The binder covered a patch of CutA1, a divalent ion tolerance protein from the unclassified Microgenomates group, where a lysine-rich helix runs beside the end of another helix and some loops. Charged groups dot this surface, with a tyrosine and a valine among them.

Target sequence: MVYTTCEDENEAKKIGKYLLKKRLAGCINIYPQMHSMFWWPPKKNKLDQTDEAVLVIKTMDYQFTALERAILEVHSYESPEIIALPVLFSNEKYLEWIKGETSFVEEGKVETSKSK

Starting binder, 94 residues: GETEQEKLLRKARKLIEKQYKAYQKLKELAKNGEISGKELKLRMIDVYLDATDIFYEAGFTPSEIDELAYAARNGTKEELDKLAEKYLEKHRKQ

Co-folded model of the target and the binder:
Amino acid sequence: MVYTTCEDENEAKKIGKYLLKKRLAGCINIYPQMHSMFWWPPKKNKLDQTDEAVLVIKTMDYQFTALERAILEVHSYESPEIIALPVLFSNEKYLEWIKGETSFVEEGKVETSKSK
Amino acid sequence: GETEQEKLLRKARKLIEKQYKAYQKLKELAKNGEISGKELKLRMIDVYLDATDIFYEAGFTPSEIDELAYAARNGTKEELDKLAEKYLEKHRKQ
């Protein structure tokens, strides 16, 4: 499961659709508004805040490198937050569905591994 | 008569050309400063998305769709047309 934040809901929808159509994601969830609070600039002891959208991406672990690259190509932020969270357990049918939608068979082959 | 598969492939060929022209226009707008680099990125997503449903319906694979989009965006018209003929012929025989 990958977590990233976007400037707004429109960006989250576009990036989410992009990742689905590339088969880098099997499912996405969008939280259209979230309030971020953080220390910024670095080491200045100043609280800052902004409103953003959250894009949650359901995919297989071996997709992360290609997924990160695709997000970085299209994300409006110069250095977006892209965090992978391990899913310890999932019901089997849901996992099979995510795996199936991110593993496309090309002429008798299944592309299920992209990492070492 | 034209079969449903032949109809889909004719639509796909038109979309390959439309996608190429759309990418060239967006690159020109960005080069002229009429859109920002951020706006270019978002609009290139739209161009990719606009074609994918027909490509999938015609039986194209994700890698074939990505190769066509990459060639349309970054290649010559000749390179794109060669790749397009290859995949259109492949799926015509299916």

Every structure here was computed, and every effect came from comparing predicted interfaces, with nothing measured.

The binder's second helix lay along the target's Lys14, Tyr18 and Lys21, and its third reached Lys22 and Arg23. Each mutant was built on the baseline, the best design up to then. Edited residues are always the binder's.

With phenylalanine in place of Tyr48, the first mutant was predicted to bind about as well as the baseline. Either ring rested against the target's Tyr18 and Lys22, so the hydroxyl seemed dispensable. The tyrosine stayed.

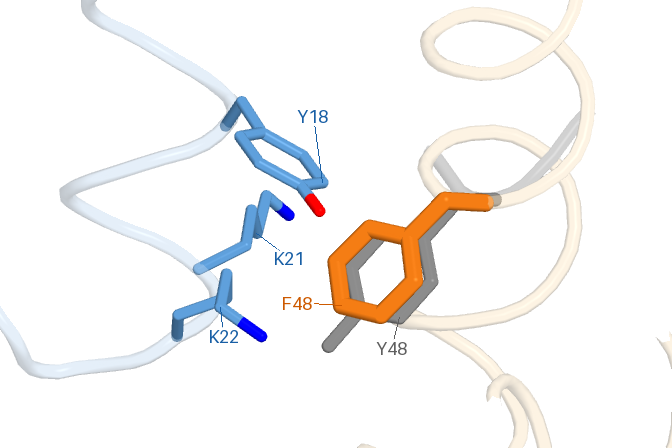
Phenylalanine (new, orange) in place of Tyr48 (old, gray), with target Tyr18, Lys21 and Lys22 in blue. Only one of the repeated predictions is pictured each time, with dashes for its possible hydrogen bonds; the text goes by what most predictions agree on, which may be fewer bonds.

With arginine in place of Lys41 and lysine in place of Tyr48, the predicted grip was far looser. The old side chains had touched the target's Val74, Tyr18 and Lys22, but the mutant could not be placed reliably. Trading a ring for a positive charge beside a target lysine may have hurt, though neither edit was isolated.

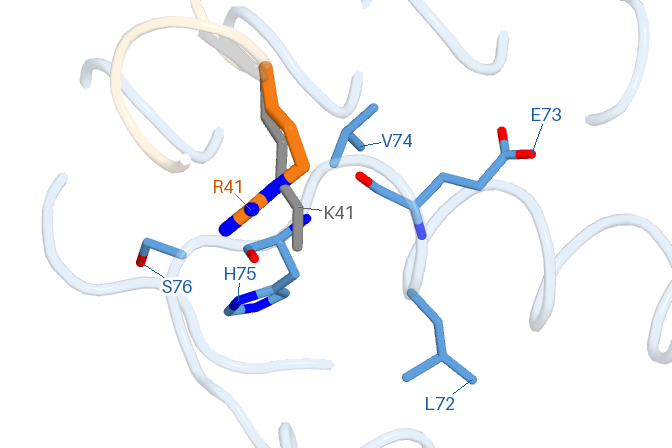
Arginine in place of Lys41, overlaid on the earlier pose, near target Glu73, Val74 and His75.

Phenylalanine in place of Leu42, with glutamine in place of Ser63, reinforced the modelled interaction. Leucine had only grazed the target's Glu11 and Lys14, whereas the larger ring settled against them, plausibly covering their carbon stems. The glutamine, on the third helix, newly brushed target Phe104, Val105 and Glu106. Both edits entered the baseline, with the credit undivided.

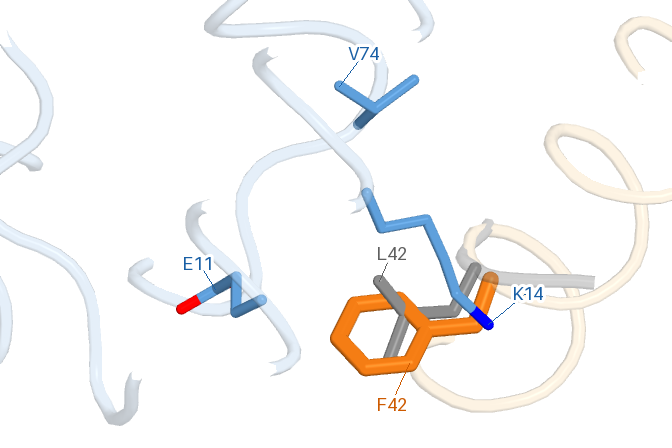
Phenylalanine in place of Leu42, with target Glu11, Lys14 and Val74.

Arginine in place of Lys38 weakened predicted binding. Both side chains formed a salt bridge, a pairing of opposite charges, with target Glu7 and leaned on Ser76, while binder Asp66 gained contact with target Lys22. The contacts did not explain the loss.

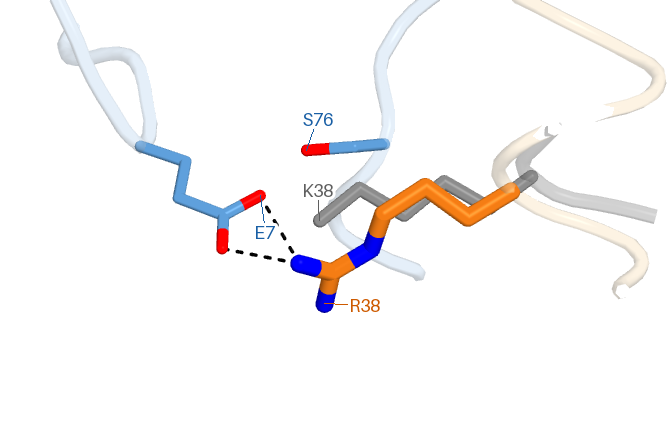
Arginine in place of Lys38, with target Glu7 and Ser76.

The mutant with glutamate in place of Asp53, leucine in place of Pro62 and leucine in place of Arg73 was expected to bind much more weakly. Its position was uncertain. The baseline had used these residues to bridge to target Lys21, touch Arg23 and Phe104, and bridge to Glu73, respectively, so any edit could have been responsible.

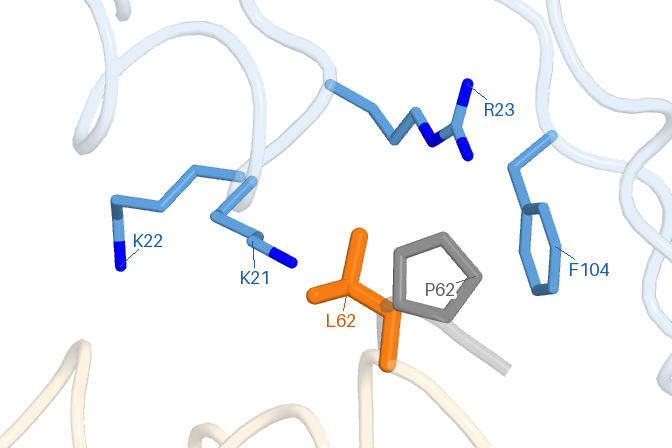
Leucine in place of Pro62, with target Arg23 and Phe104.

For phenylalanine in place of Pro62 plus glutamate in place of Asp66, computed binding was far lower, with no dependable arrangement. Glutamate preserved the charge that had paired with target Lys22, but its extra length, or the ring's bulk near target Arg23, may have spoiled the fit.

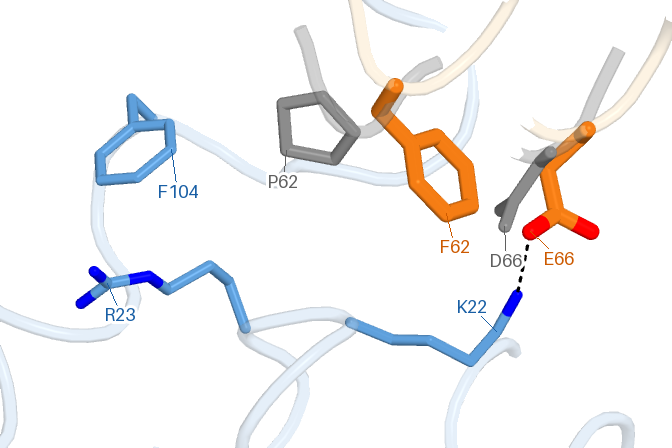
Phenylalanine in place of Pro62 and glutamate in place of Asp66, with target Lys22, Arg23 and Phe104.

Methionine in place of Phe42 and asparagine in place of Arg73 gave a roughly equivalent binder in the prediction. Methionine still covered target Glu11 and Lys14, while asparagine gave up the salt bridge to target Glu73, suggesting that bridge was not essential here. Neither edit was kept.

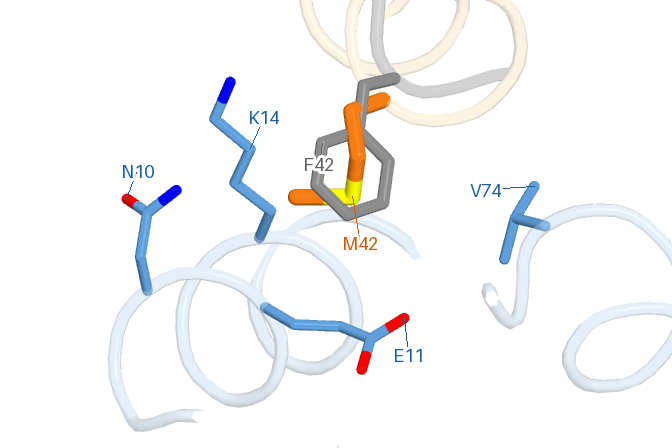
Methionine in place of Phe42, with target Asn10, Glu11 and Lys14.

With proline in place of Asp66, the modelled grip was much looser and the placement unclear. Proline has no charge to offer target Lys22 and lacks the backbone hydrogen a helix normally uses, so it may have damaged both contact and scaffold.

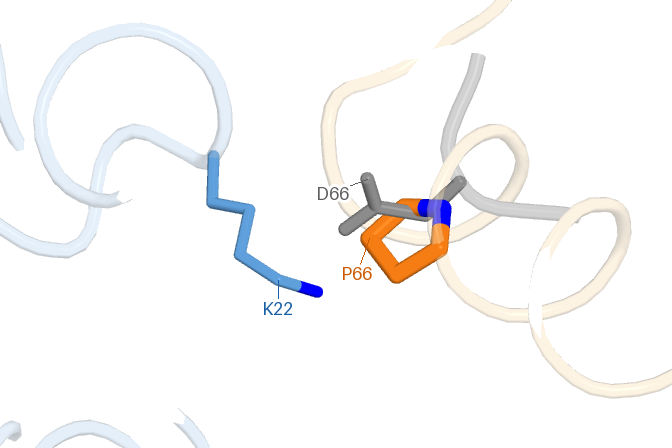
Proline in place of Asp66, with target Lys22.

Threonine in place of Ile45, histidine in place of Asp53 and serine in place of Pro62 severely undermined the predicted interaction, leaving no trustworthy complex. Isoleucine had nestled among target Lys14, Tyr18 and Val74, a greasy spot probably ill suited to a smaller, polar residue. But the acid facing target Lys21 and the proline had also gone.

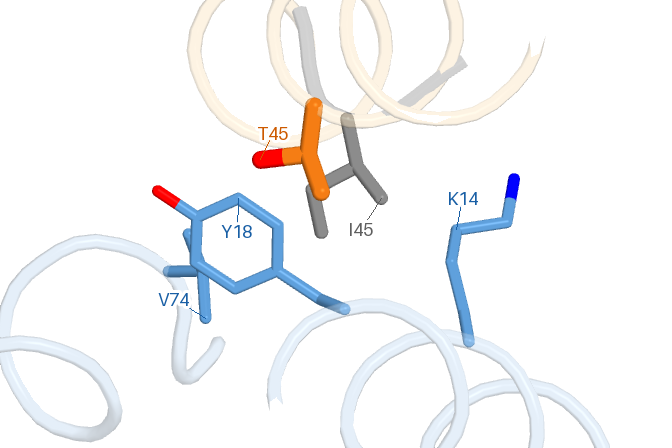
Threonine in place of Ile45, overlaid on the earlier pose, with target Lys14, Tyr18 and Val74.

Glutamine in place of Lys38, alanine in place of Tyr56 and glycine in place of Pro62 sharply weakened computed binding. No convincing fit emerged. The mutant lacked the charge for target Glu7, the hydrogen bond to the backbone of Lys21 and the ring against Arg23, and these losses could not be separated.

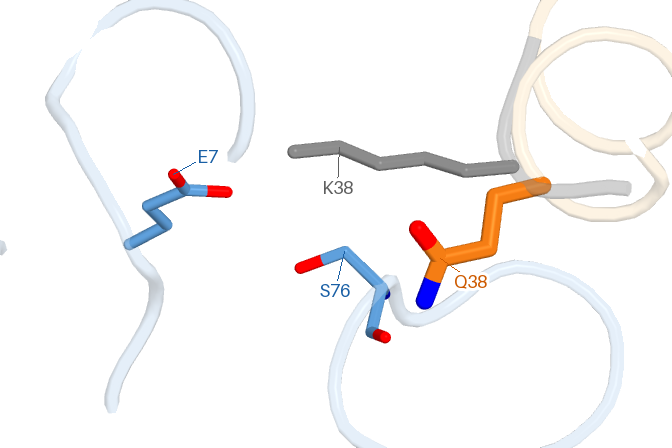
Glutamine in place of Lys38, overlaid on the earlier pose, with target Glu7 and Ser76.

The mutant with glutamate in place of Lys18 was predicted to bind much as before. This first-helix position made no lasting target contact with either charge, which probably explained the indifference. The baseline stood.

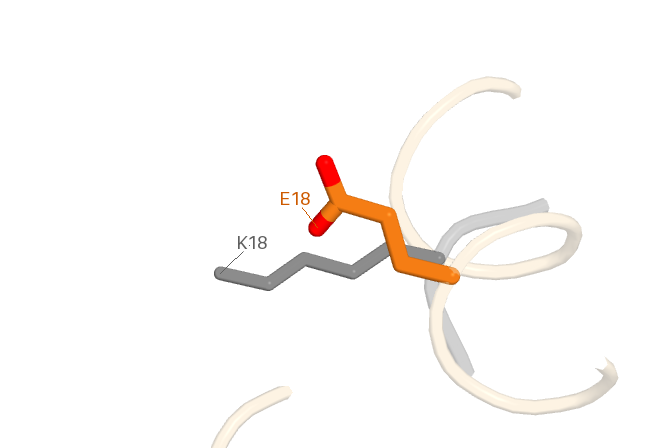
Glutamate in place of Lys18, with no target residue near enough to draw.

For aspartate in place of Tyr56, predicted binding was lower and the docking uncertain. Tyrosine had hydrogen-bonded to the backbone of target Lys21. Aspartate is much shorter and probably could not substitute, despite the attractive positive charges nearby.

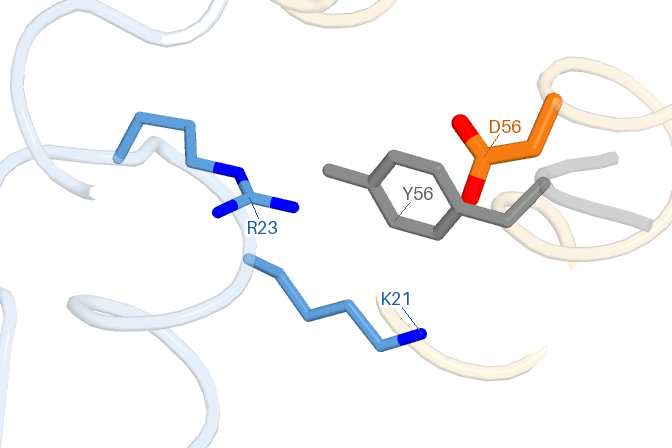
Aspartate in place of Tyr56, with target Lys21 and Arg23.

Arginine in place of Lys38, leucine in place of Met44 and phenylalanine in place of Tyr48 made a stronger predicted binder. Position 38 now bridged to target Asp8 as well as Glu7, and binder Ile45 gained target Ile15. The ring at 48 kept its partners, and position 44 had no regular contact before or after. Earlier, the arginine alone had hurt and the phenylalanine had been neutral, so the leucine or the combination may have mattered. All three were carried forward.

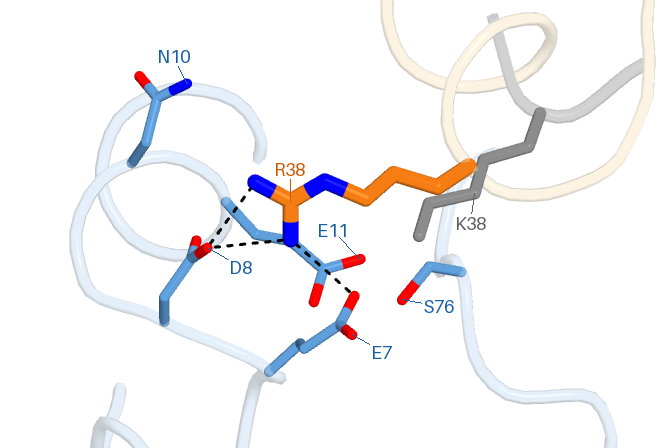
Arginine in place of Lys38, with target Glu7, Asp8 and Ser76.

With methionine in place of Arg38, arginine in place of Lys41 and asparagine in place of Asp46, the expected grip was far looser, and the binder found no clear seat. The edits removed charges paired with target Glu7, Asp8 and Lys14. They also replaced a lysine that by now hydrogen-bonded to the backbone of target Glu73.

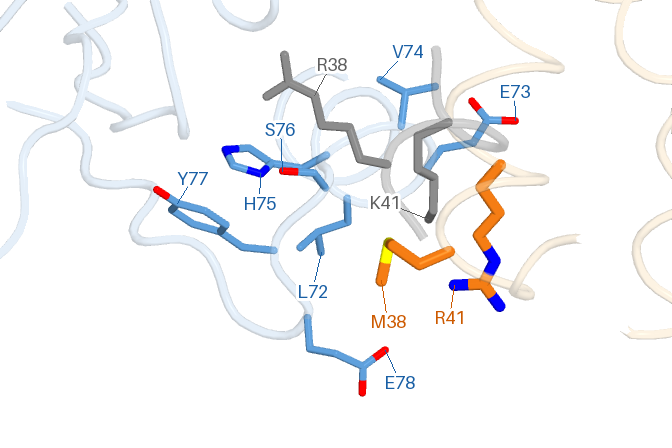
Arginine in place of Lys41 and methionine in place of Arg38, overlaid on the earlier pose, near target Glu73, Val74 and Ser76.

Valine in place of Thr52 reinforced the predicted interaction. Threonine had only skimmed target Lys21, whereas valine sat against it, and binder Phe48 reached that lysine too. Swapping a hydroxyl for a methyl probably suited the lysine's hydrocarbon stem, while binder Asp53 paired with its charged tip. This became the baseline.

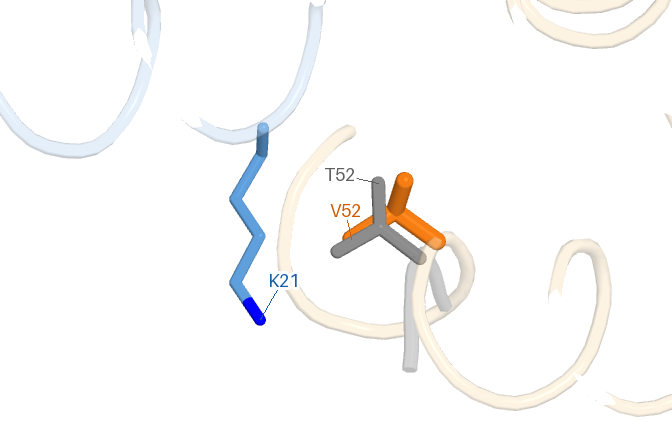
Valine in place of Thr52, with target Lys21.

Methionine in place of Phe42, asparagine in place of Asp66 and tyrosine in place of Arg73 greatly weakened modelled binding. Methionine missed target Asn10, which the ring had come to touch. Asparagine hydrogen-bonded to target Lys22 without a salt bridge, and tyrosine lost target Glu73. Binder Arg38 also lost Asp8, and binder Lys41 shifted its backbone bond from Glu73 to His75. Similar edits at 42 and 73 had been tolerated on an earlier baseline, casting suspicion, without proof, on the missing charge at 66.

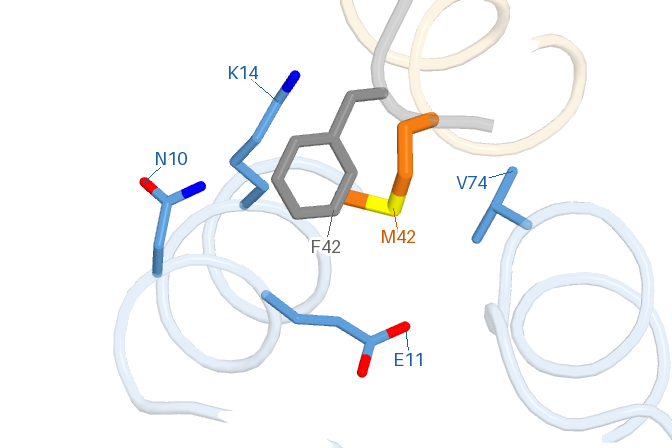
Methionine in place of Phe42, with target Asn10, Glu11 and Lys14.

The mutant with leucine in place of Lys41 was predicted to bind far more weakly. Leucine touched target Val74, His75 and Ser76 but could not hydrogen-bond to the backbone of Glu73. Binder Arg38 and Ile45 also lost target Ser76 and Ile15, respectively. Oily contact apparently could not replace the lysine's polar tip.

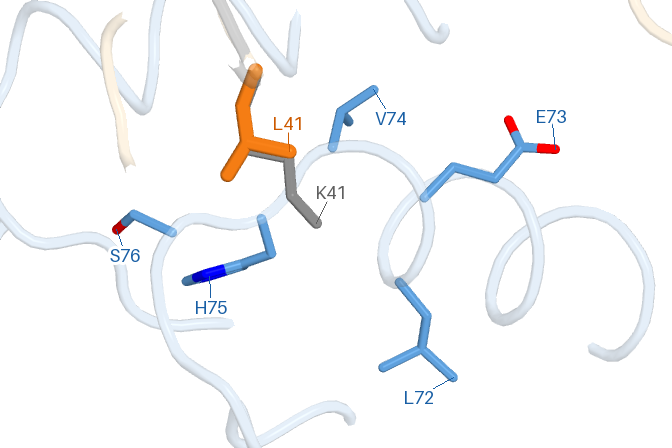
Leucine in place of Lys41, with target Glu73, Val74, His75 and Ser76.

For lysine in place of Arg38 and leucine in place of Phe42, both returns to the starting residues, computed binding was far lower. Lysine still bridged to target Glu7 and Asp8, and binder Lys41 gained a backbone bond to His75. However, leucine missed target Asn10, and binder Phe48 lost Lys21. Poorer packing was a plausible cause, though neither edit stood alone.

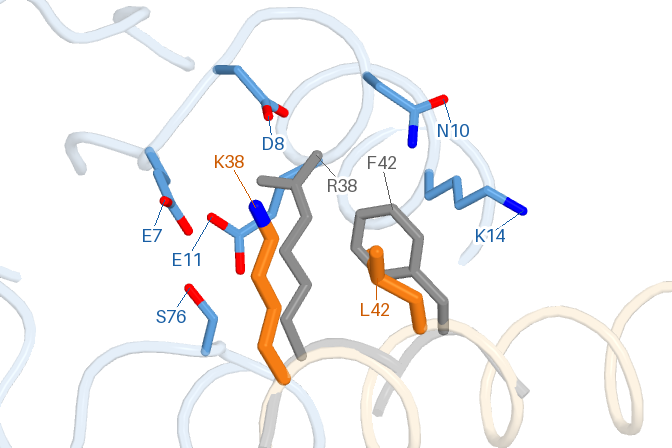
Lysine in place of Arg38 and leucine in place of Phe42, with target Glu7, Asp8, Asn10, Glu11 and Lys14.

The best design was therefore the baseline that had acquired Val52, also carrying Arg38, Phe42, Leu44, Phe48 and Gln63. Its interface was confidently modelled, and its predicted binding far exceeded the starting design's.

Final binder: GETEQEKLLRKARKLIEKQYKAYQKLKELAKNGEISGRELKFRLIDVFLDAVDIFYEAGFTPQEIDELAYAARNGTKEELDKLAEKYLEKHRKQ

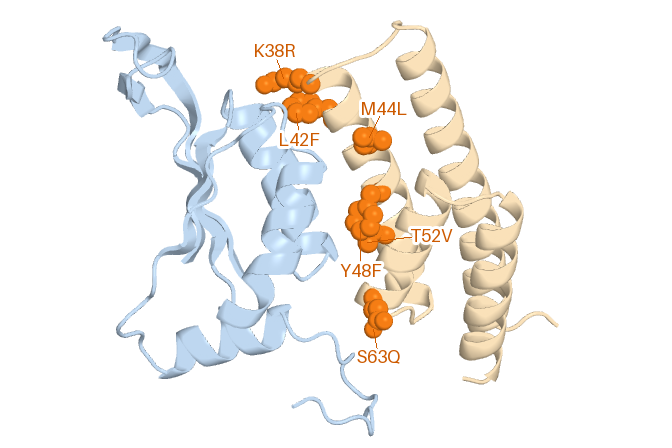
The final complex, target in pale blue and binder in pale orange, with side chains changed from the start as orange spheres.

For this target, the predictions favored a hydrophobic stripe along the binder's second helix. Phe42, Ile45, Phe48, Leu49 and Val52 covered the target from Asn10 to Lys22, including Tyr18 and the lysine stems. Around that stripe they favored matched charges: binder Asp46, Asp53 and Asp66 facing target Lys14, Lys21 and Lys22, and a positive residue at 38 facing Glu7 and Asp8, with arginine's value depending on context. Binder Lys41 and Tyr56 supplied hydrogen bonds to the target's backbone, while Arg73 looked more negotiable.

The clearest things to avoid were leucine at 41, aspartate at 56 and proline at 66, each predicted to hurt alone. Every mutant that replaced Pro62 or neutralized an interface aspartate also fared badly, so the predictions favored keeping them, although most of that evidence came from combined edits.